Target, a nucleoside phosphorylase domain-containing protein from Campylobacterota: MIVCAGRSETISYAVPIGVGLVEASMGLMKLCLREYVEKLVFVGSAGAYCYEIPLLSLCISARATQIESSFVSGGSYTPLDNYIESNVSQETFRVGDRCLRDVVVNSSNYITMDSGVCAAMCRAGIVVENMEFFALLRVAQDFNIPAYGVFCITNYCDTNAQKDFIANHAAAKQKLEDFIQQGGIL

Starting minibinder: MSRRRRARLRIAREALRVLERGESPFEIEAKSEDDSRALLRLISGRSSMTRPEKIEAARRILAAA

Folding the sequences together gives this model.
């Protein structure tokens, strides 16, 4: 089953589950309770913490964090386990003759624009963010469903984040739809 | 010794050095995917861990080597 966030980020062949950690968790939970799901693939946009990742490039992931900027700065702590790896084979990441960058995706309910946070995330090897992916892996873990995501980079996590997203979101949607059709994940 | 085990030991040594100096674990640089996995498991899988508890966790990893 292929899923996406929805609203302005609907993608052909993908079932919308909601935007952000709360709505996506509820939407995906309802879906998994209602029908048999053998595999989950999330498709959507992502922001990059690191400038070496090209805009409109495709990334693949089976690893997510749930890290707030205050946790990075030392201004908070959490009792939650904020890192998930999905149990998917590396063969799952083979897509024809395409080689996608394998990344760790951070999820929070806010778009990051702080350069200090971006630098810290990059040092830890967390190179992109998406508002839903941790929720997807967390629900998939509860149902013991293998899950991964494919992301198209729409913006850097700086003061231009919204401008870049607006400029790139249509092209990113097309790249993800082309990937679904050509990648054999249907 | 596997590359994952080497990364776990390297990250534990860096974590001990950084945390004993009162620095953030986010100052540690993951130089590979295996480093990143080790770092994320050290800092996230120990919910509600204080700085002393994180230091102790790193010491246990090094002691088991």
């Amino acid at each position: 089953m292929i899923v996406c966030a929805g609203r302005s980020e609907t993608i052909s062949y993908a079932v919308p589950i909601g935007v952000g950690l709360v709505e996506a968790s509820m939407g995906l939970m309802k879906l998994c309770l209602r029908e048999y799901v053998e595999k989950l693939v999330f498709v959507g946009s992502a922001g990059a913490y690191c400038y070496e990742i090209p805009l409109l490039s495709l990334c693949i992931s089976a690893r997510a964090t749930q890290i707030e900027s205050s946790f990075v700065s030392g201004g908070s702590y959490t009792p939650l386990d904020n890192y998930i790896e999905s149990n998917v084979s590396q063969e799952t990441f083979r897509v024809g003759d395409r080689c996608l960058r394998d990344v760790v995706v951070n999820s929070s309910n806010y778009i990051t624009m702080d350069s200090g946070v971006c630098a810290a995330m990059c040092r830890a090897g967390i190179v992109v963010e998406n508002m839903e992916f941790f929720a997807l892996l967390r629900v998939a873990q509860d149902f013991n469903i293998p899950a991964y995501g494919v992301f198209c980079i729409t913006n850097y996590c700086d003061t231009n984040a919204q401008k870049d997203f607006i400029a790139n979101h249509a092209a990113a949607k097309q790249k993800l739809e082309d990937f679904i059709q050509q990648g054999g994940i249907l | 010794m596997s590359r994952r085990r080497r990364a776990r030991l390297r990250i534990a040594r860096e974590a001990l050095r950084v945390l004993e100096r009162g620095e953030s674990p986010f100052e540690i640089e993951a130089k590979s995917e295996d480093d990143s996995r080790a770092l994320l498991r050290l800092i996230s899988g120990r919910s509600s861990m204080t700085r002393p508890e994180k230091i102790e966790a790193a010491r246990r990893i090094l002691a088991a080597a």

All structures and changes in binding described here are computed predictions, not measurements.

## Design 1: Ser44

With glutamate in place of binder Ser44, predicted affinity declines. The serine, in helix 2, only grazes target Asp81, Asn82 and Tyr83. Glutamate brings a negative charge close to that aspartate, so repulsion is the likely cause.

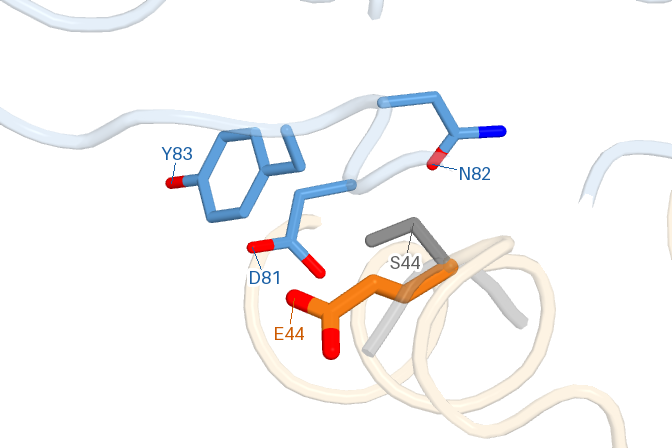
Glutamate (orange) in place of Ser44 (gray), with target Asp81, Asn82 and Tyr83 (blue). Here and below, any dashes link polar atoms that lie close in one sampled model; the text goes by what most predictions agree on, which may be fewer bonds.

## Design 2: Ser36

When lysine is modeled in place of binder Ser36, the complex is greatly destabilized. The serine hydrogen-bonds to the backbone of target Ala124, whereas the variant has no reliable binding position. A long, charged side chain may not fit so near the target backbone.

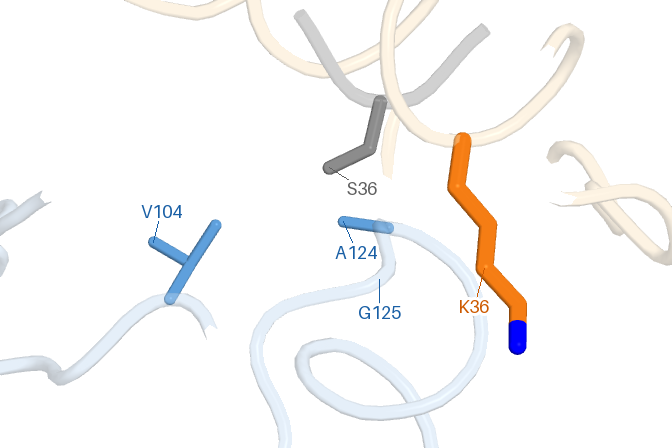
Lysine in place of Ser36, with target Val104, Ala124 and Gly125.

## Design 3: Ser36

Aspartate in place of binder Ser36 seems to diminish predicted affinity sharply, and the binder's placement is again uncertain. Aspartate is short, so length cannot explain both results. The site probably prefers a small, neutral hydrogen-bond donor.

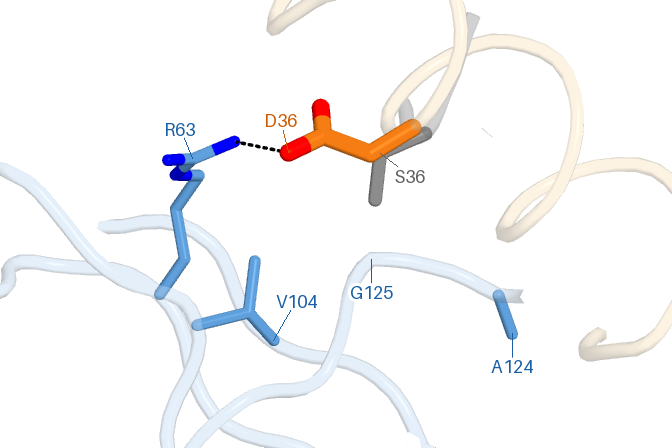
Aspartate in place of Ser36, with target Arg63, Val104, Ala124 and Gly125.

## Design 4: Arg37

With tyrosine in place of binder Arg37, the modeled complex is less tight than that of the working design, still the starting sequence. No dependable pose emerges. Losing the arginine's salt bridge to target Glu85 may outweigh any relief from repulsion by target Arg63.

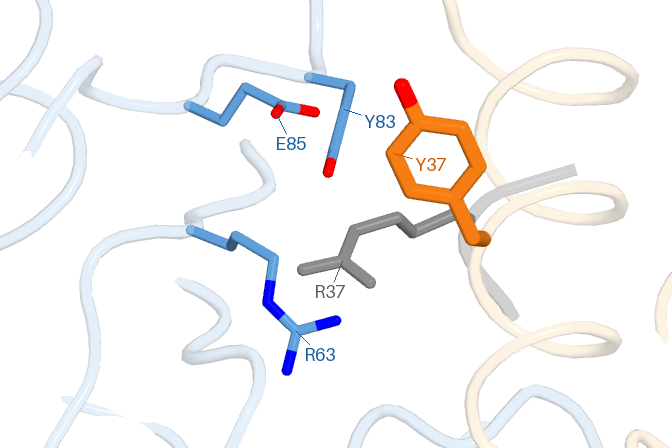
Tyrosine in place of Arg37, with target Arg63, Tyr83 and Glu85.

## Design 5: Phe26 and Ser44

A binder with tyrosine in place of Phe26 and asparagine in place of Ser44 is predicted to bind far less strongly than the working design. The loop phenylalanine nestles against target Ile67, Phe71, Val72 and Ala120. An added hydroxyl could suit this nonpolar patch poorly, but the variant cannot be placed reliably, and neither substitution is tested alone.

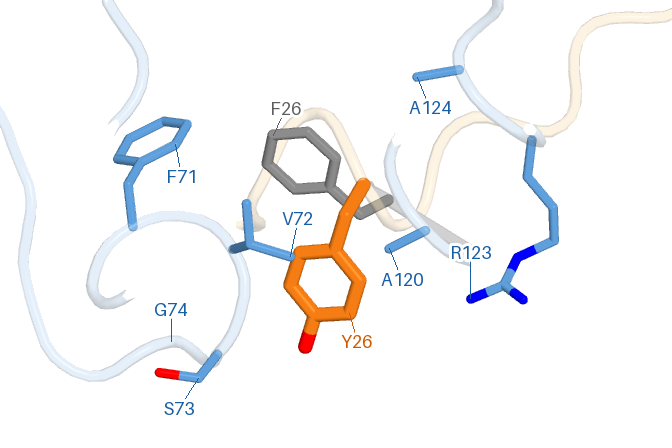
Tyrosine in place of Phe26, with target Phe71, Val72, Ala120 and Arg123.

## Design 6: Ser47

Asparagine in place of binder Ser47 essentially leaves predicted binding as it was. The serine only brushes target Asp81 and the asparagine makes no lasting contact, so little is gained or lost. The substitution is not kept.

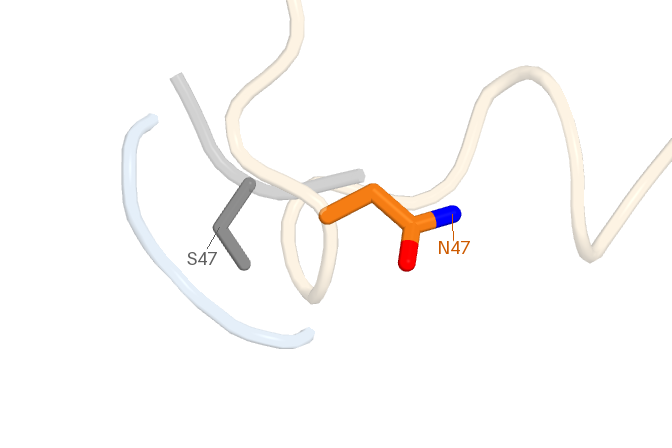
Asparagine in place of Ser47, with the earlier binder overlaid on the new pose and no target residue close enough to draw.

## Design 7: Glu33 and Ser44

For the binder with arginine in place of Glu33 and asparagine in place of Ser44, predicted affinity improves. The glutamate pairs with target Arg63 but lies near the like charge of target Asp102. Arginine reverses this arrangement, forming a salt bridge with the aspartate while resting against the target arginine.

Binder Asn44 contacts and hydrogen-bonds to target Asp81, and binder Gly45 and Arg46 gain backbone hydrogen bonds with target Leu80. Either substitution could account for the gain, and both enter the working design. The tolerance of asparagine here also points to tyrosine as the likelier problem in design 5.

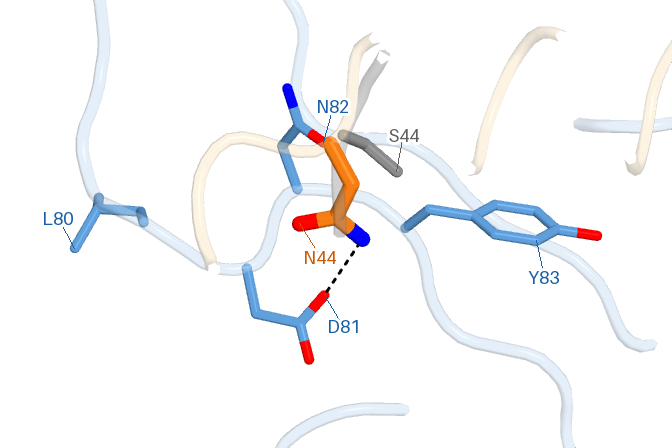
Asparagine in place of Ser44, with target Leu80, Asp81, Asn82 and Tyr83.

## Design 8: Ile43 and Gly45

When the binder is modeled with lysine in place of Ile43 and isoleucine in place of Gly45, the complex is strongly destabilized. The original isoleucine lightly touches target Ile67, Phe71 and Asn82, while the lysine just reaches target Asp81. Binder position 45 trades its backbone bond to target Leu80 for packing against target Ile67, and binder Asn44 loses its hold on the aspartate. New packing apparently fails to repay these losses.

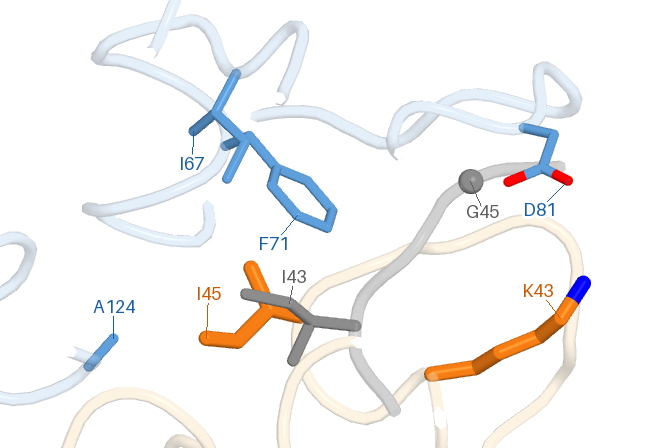
Lysine in place of Ile43 and isoleucine in place of Gly45, overlaid in the new pose, with target Ile67, Phe71 and Asp81.

## Design 9: Ser24 and Ala30

Tyrosine in place of binder Ser24, together with glutamate in place of Ala30, seems to diminish predicted affinity greatly. The serine hardly meets target Val72, but the alanine sits against target Ala124 and shares a backbone hydrogen bond with target Arg123. Crowding at this close contact is plausible, although the variant's pose is uncertain and the tyrosine may contribute.

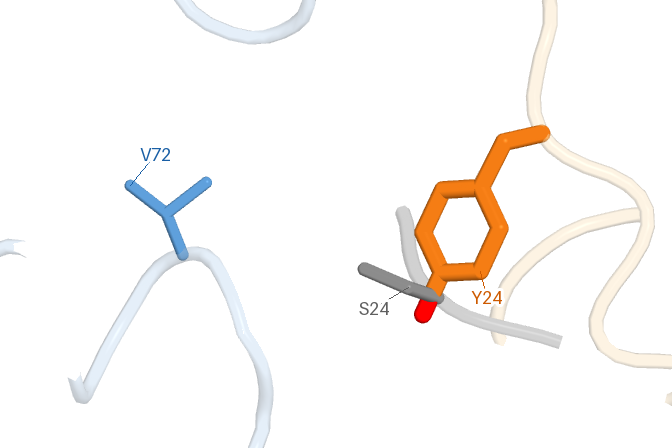
Tyrosine in place of Ser24, overlaid on the earlier pose, with target Val72.

## Design 10: Asn44

With glycine in place of binder Asn44, the computed complex is less tight than that of the working design. Glycine makes a backbone hydrogen bond to target Asn82 but gives up the contacts with target Asp81. The neighboring backbone bonds to target Leu80 also vanish, suggesting that the flexible glycine holds this end of the helix less well.

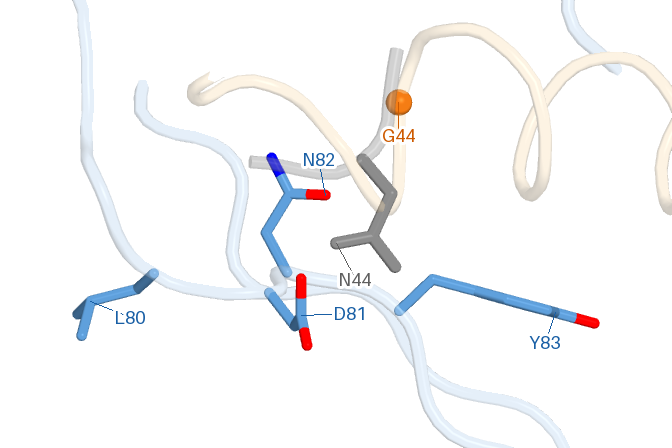
Glycine in place of Asn44, with target Leu80, Asp81, Asn82 and Tyr83.

## Design 11: Asn44

In the model, the variant with tyrosine in place of binder Asn44 seems to bind less strongly than the working design. The side chain leaves target Asp81 to lie against target Ile67 and Ala124 and hydrogen-bond to the backbone of target Ala120. Binder Phe26 loses its packing with target Ile67 and Ala120, so the two rings may compete for one patch.

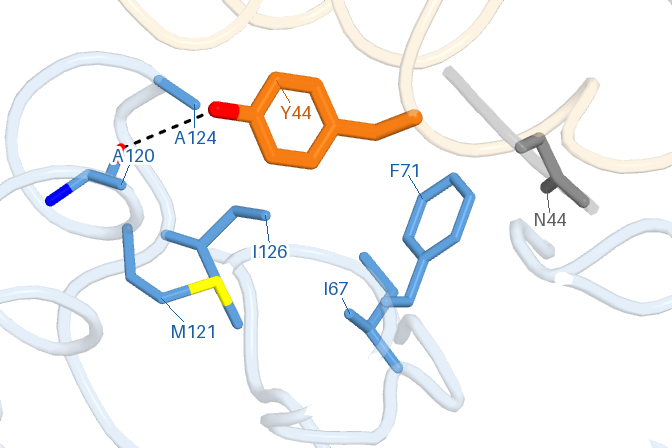
Tyrosine in place of Asn44, overlaid in the new pose, with target Ile67, Phe71, Ala120 and Ala124.

## Design 12: Ser24 and Phe26

The net effect of threonine in place of binder Ser24 and valine in place of Phe26 is a large reduction in predicted binding. No trustworthy pose results. Valine is probably too small to cover the phenylalanine's hydrophobic patch, though an effect of the peripheral threonine cannot be excluded.

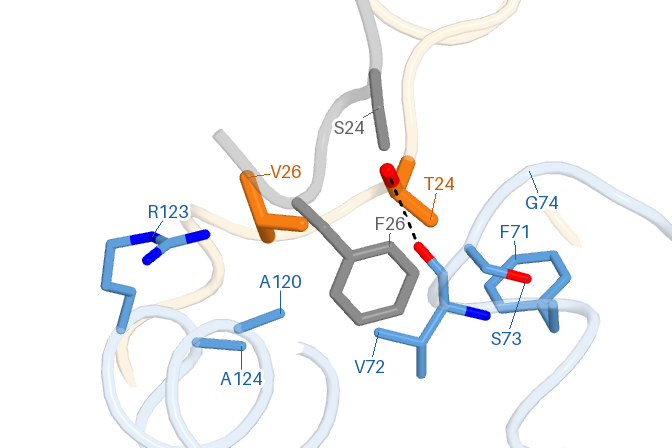
Threonine in place of Ser24 and valine in place of Phe26, with target Phe71, Val72 and Ala120.

## Design 13: Ala30 and Leu40

For the binder with methionine in place of Ala30 and phenylalanine in place of Leu40, predicted affinity declines steeply. The alanine lies against target Ala124, and the leucine fits among target Thr65, Tyr83 and Ile126. Either bulkier replacement could overfill its site, but the binding geometry is too uncertain to tell.

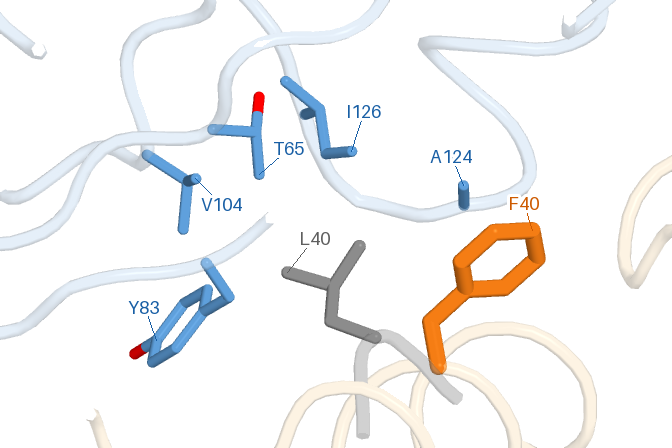
Phenylalanine in place of Leu40, with target Thr65, Tyr83, Val104 and Ile126.

## Design 14: Arg46

When methionine is modeled in place of binder Arg46, the complex is greatly stabilized. The arginine has a salt bridge with target Asp81 and a backbone bond with target Leu80, yet methionine makes no persistent contact, so its own interactions do not explain the gain.

Elsewhere, binder Leu40, Arg41 and Asn44 gain packing against target Val104, Tyr83 and Asn82, respectively, while binder Gly45 releases target Leu80. Freeing the end of the helix may let the rest seat better. Methionine joins the working design.

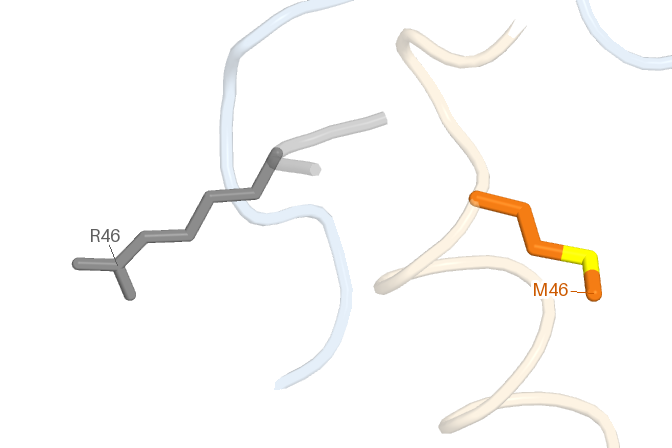
Methionine in place of Arg46, overlaid in the new pose, with no target residue close enough to draw.

## Design 15: Glu27 and Ser36

Alanine in place of binder Glu27, with threonine in place of Ser36, seems to leave predicted affinity intact. Alanine forfeits a salt bridge to target Arg123, which binder Glu29 now contacts. Threonine preserves the hydrogen bond to the backbone of target Ala124 and adds packing against target Gly125, consistent with a preference for small hydroxyl side chains. Gains and losses may cancel, and neither substitution is kept.

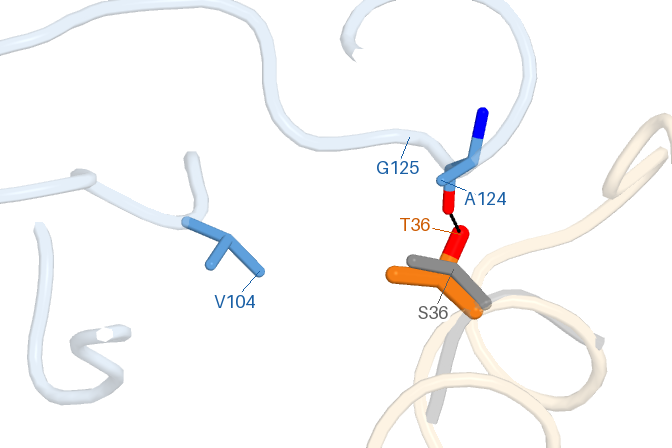
Threonine in place of Ser36, with target Val104, Ala124 and Gly125.

## Design 16: Ile28 and Asn44

With phenylalanine in place of binder Ile28 and glycine in place of Asn44, the predicted complex is far less tight than that of the working design. The variant has no well-defined pose. Glycine, already unfavorable in design 10, removes a side chain that now hydrogen-bonds to target Asp81 and Asn82. The isoleucine only skims target Arg123 and Ala124, and the effect of enlarging it is unresolved.

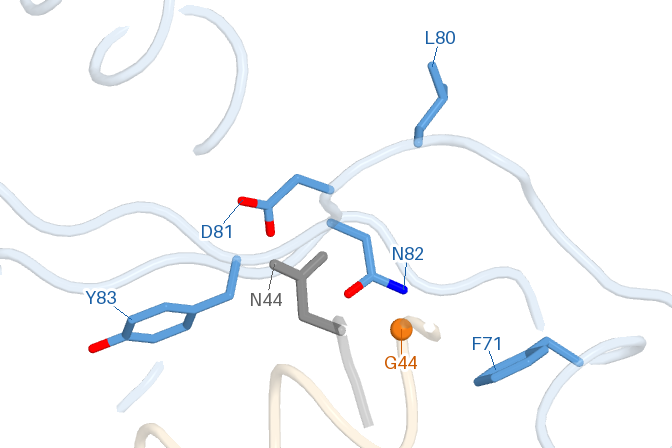
Glycine in place of Asn44, with target Phe71, Asp81, Asn82 and Tyr83.

## Design 17: Arg33 and Asn44

A binder with lysine in place of Arg33 and arginine in place of Asn44 is expected to bind about as strongly as the working design. Lysine retains the salt bridge to target Asp102. The new arginine lies along target Asp81 and Tyr83 and hydrogen-bonds to the latter's backbone, while binder Arg41 gains a salt bridge to target Glu85. These contacts appear to substitute for the old ones, and the working design is unchanged.

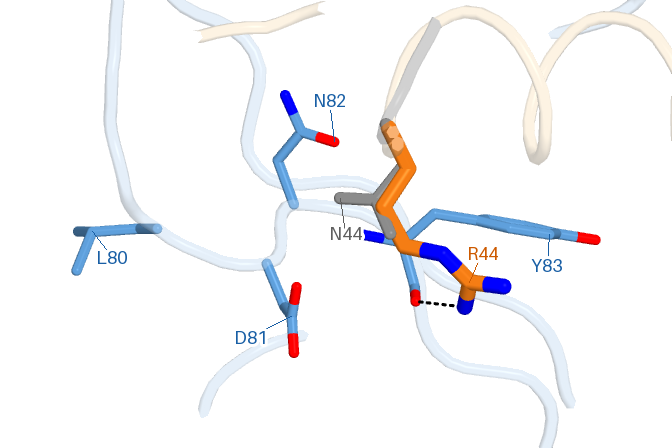
Arginine in place of Asn44, with target Leu80, Asp81, Asn82 and Tyr83.

## Design 18: Leu40

Isoleucine in place of binder Leu40 leaves computed binding much as it was. It keeps the leucine's contacts with target Tyr83, Val104 and Ile126, losing only target Thr65. The site seems to accept either aliphatic shape, and leucine is retained.

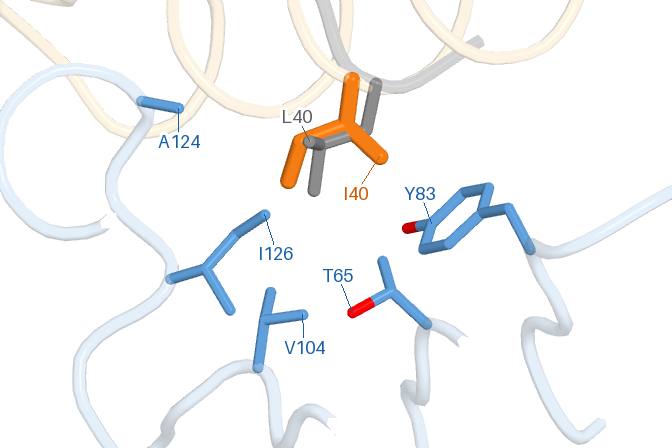
Isoleucine in place of Leu40, with target Thr65, Tyr83, Val104 and Ile126.

## What the predictions favor

The best binder overall is design 14, with arginine in place of Glu33, asparagine in place of Ser44 and methionine in place of Arg46. It is predicted to bind far more strongly than the starting design, and its interface is modeled with confidence.

Final sequence: MSRRRRARLRIAREALRVLERGESPFEIEAKSRDDSRALLRLINGMSSMTRPEKIEAARRILAAA

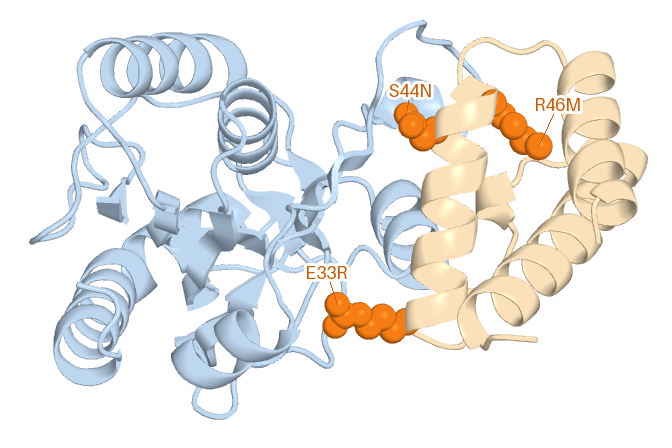
The final complex, with the target pale blue, the binder pale orange and the side chains that differ from the start as orange spheres.

In the binder's loop, the predictions favor keeping Phe26 on the hydrophobic patch of target Ile67, Phe71, Val72 and Ala120, and the small Ala30 against target Arg123 and Ala124. The evidence for both comes from paired substitutions.

Along binder helix 2, they favor a small hydroxyl side chain at position 36 for the backbone of target Ala124, arginine at 37 for target Glu85, and leucine or isoleucine at 40 for target Tyr83, Val104 and Ile126. Arginine or lysine at binder position 33 can pair with target Asp102. Binder position 44 suits a hydrogen-bond donor that engages target Asp81 to Tyr83, either asparagine or, alongside binder Lys33, arginine. Methionine is preferred to arginine at binder position 46, despite the lost salt bridge. In the final pose, binder Ser47 and Ser48 also form backbone bonds with target Thr78.

In the binder, the predictions disfavor charge at position 36, tyrosine at 37, and glutamate, glycine or tyrosine at 44. Less directly, they argue against replacing Phe26, adding bulk at 30 and 40, and combining lysine at 43 with isoleucine at 45.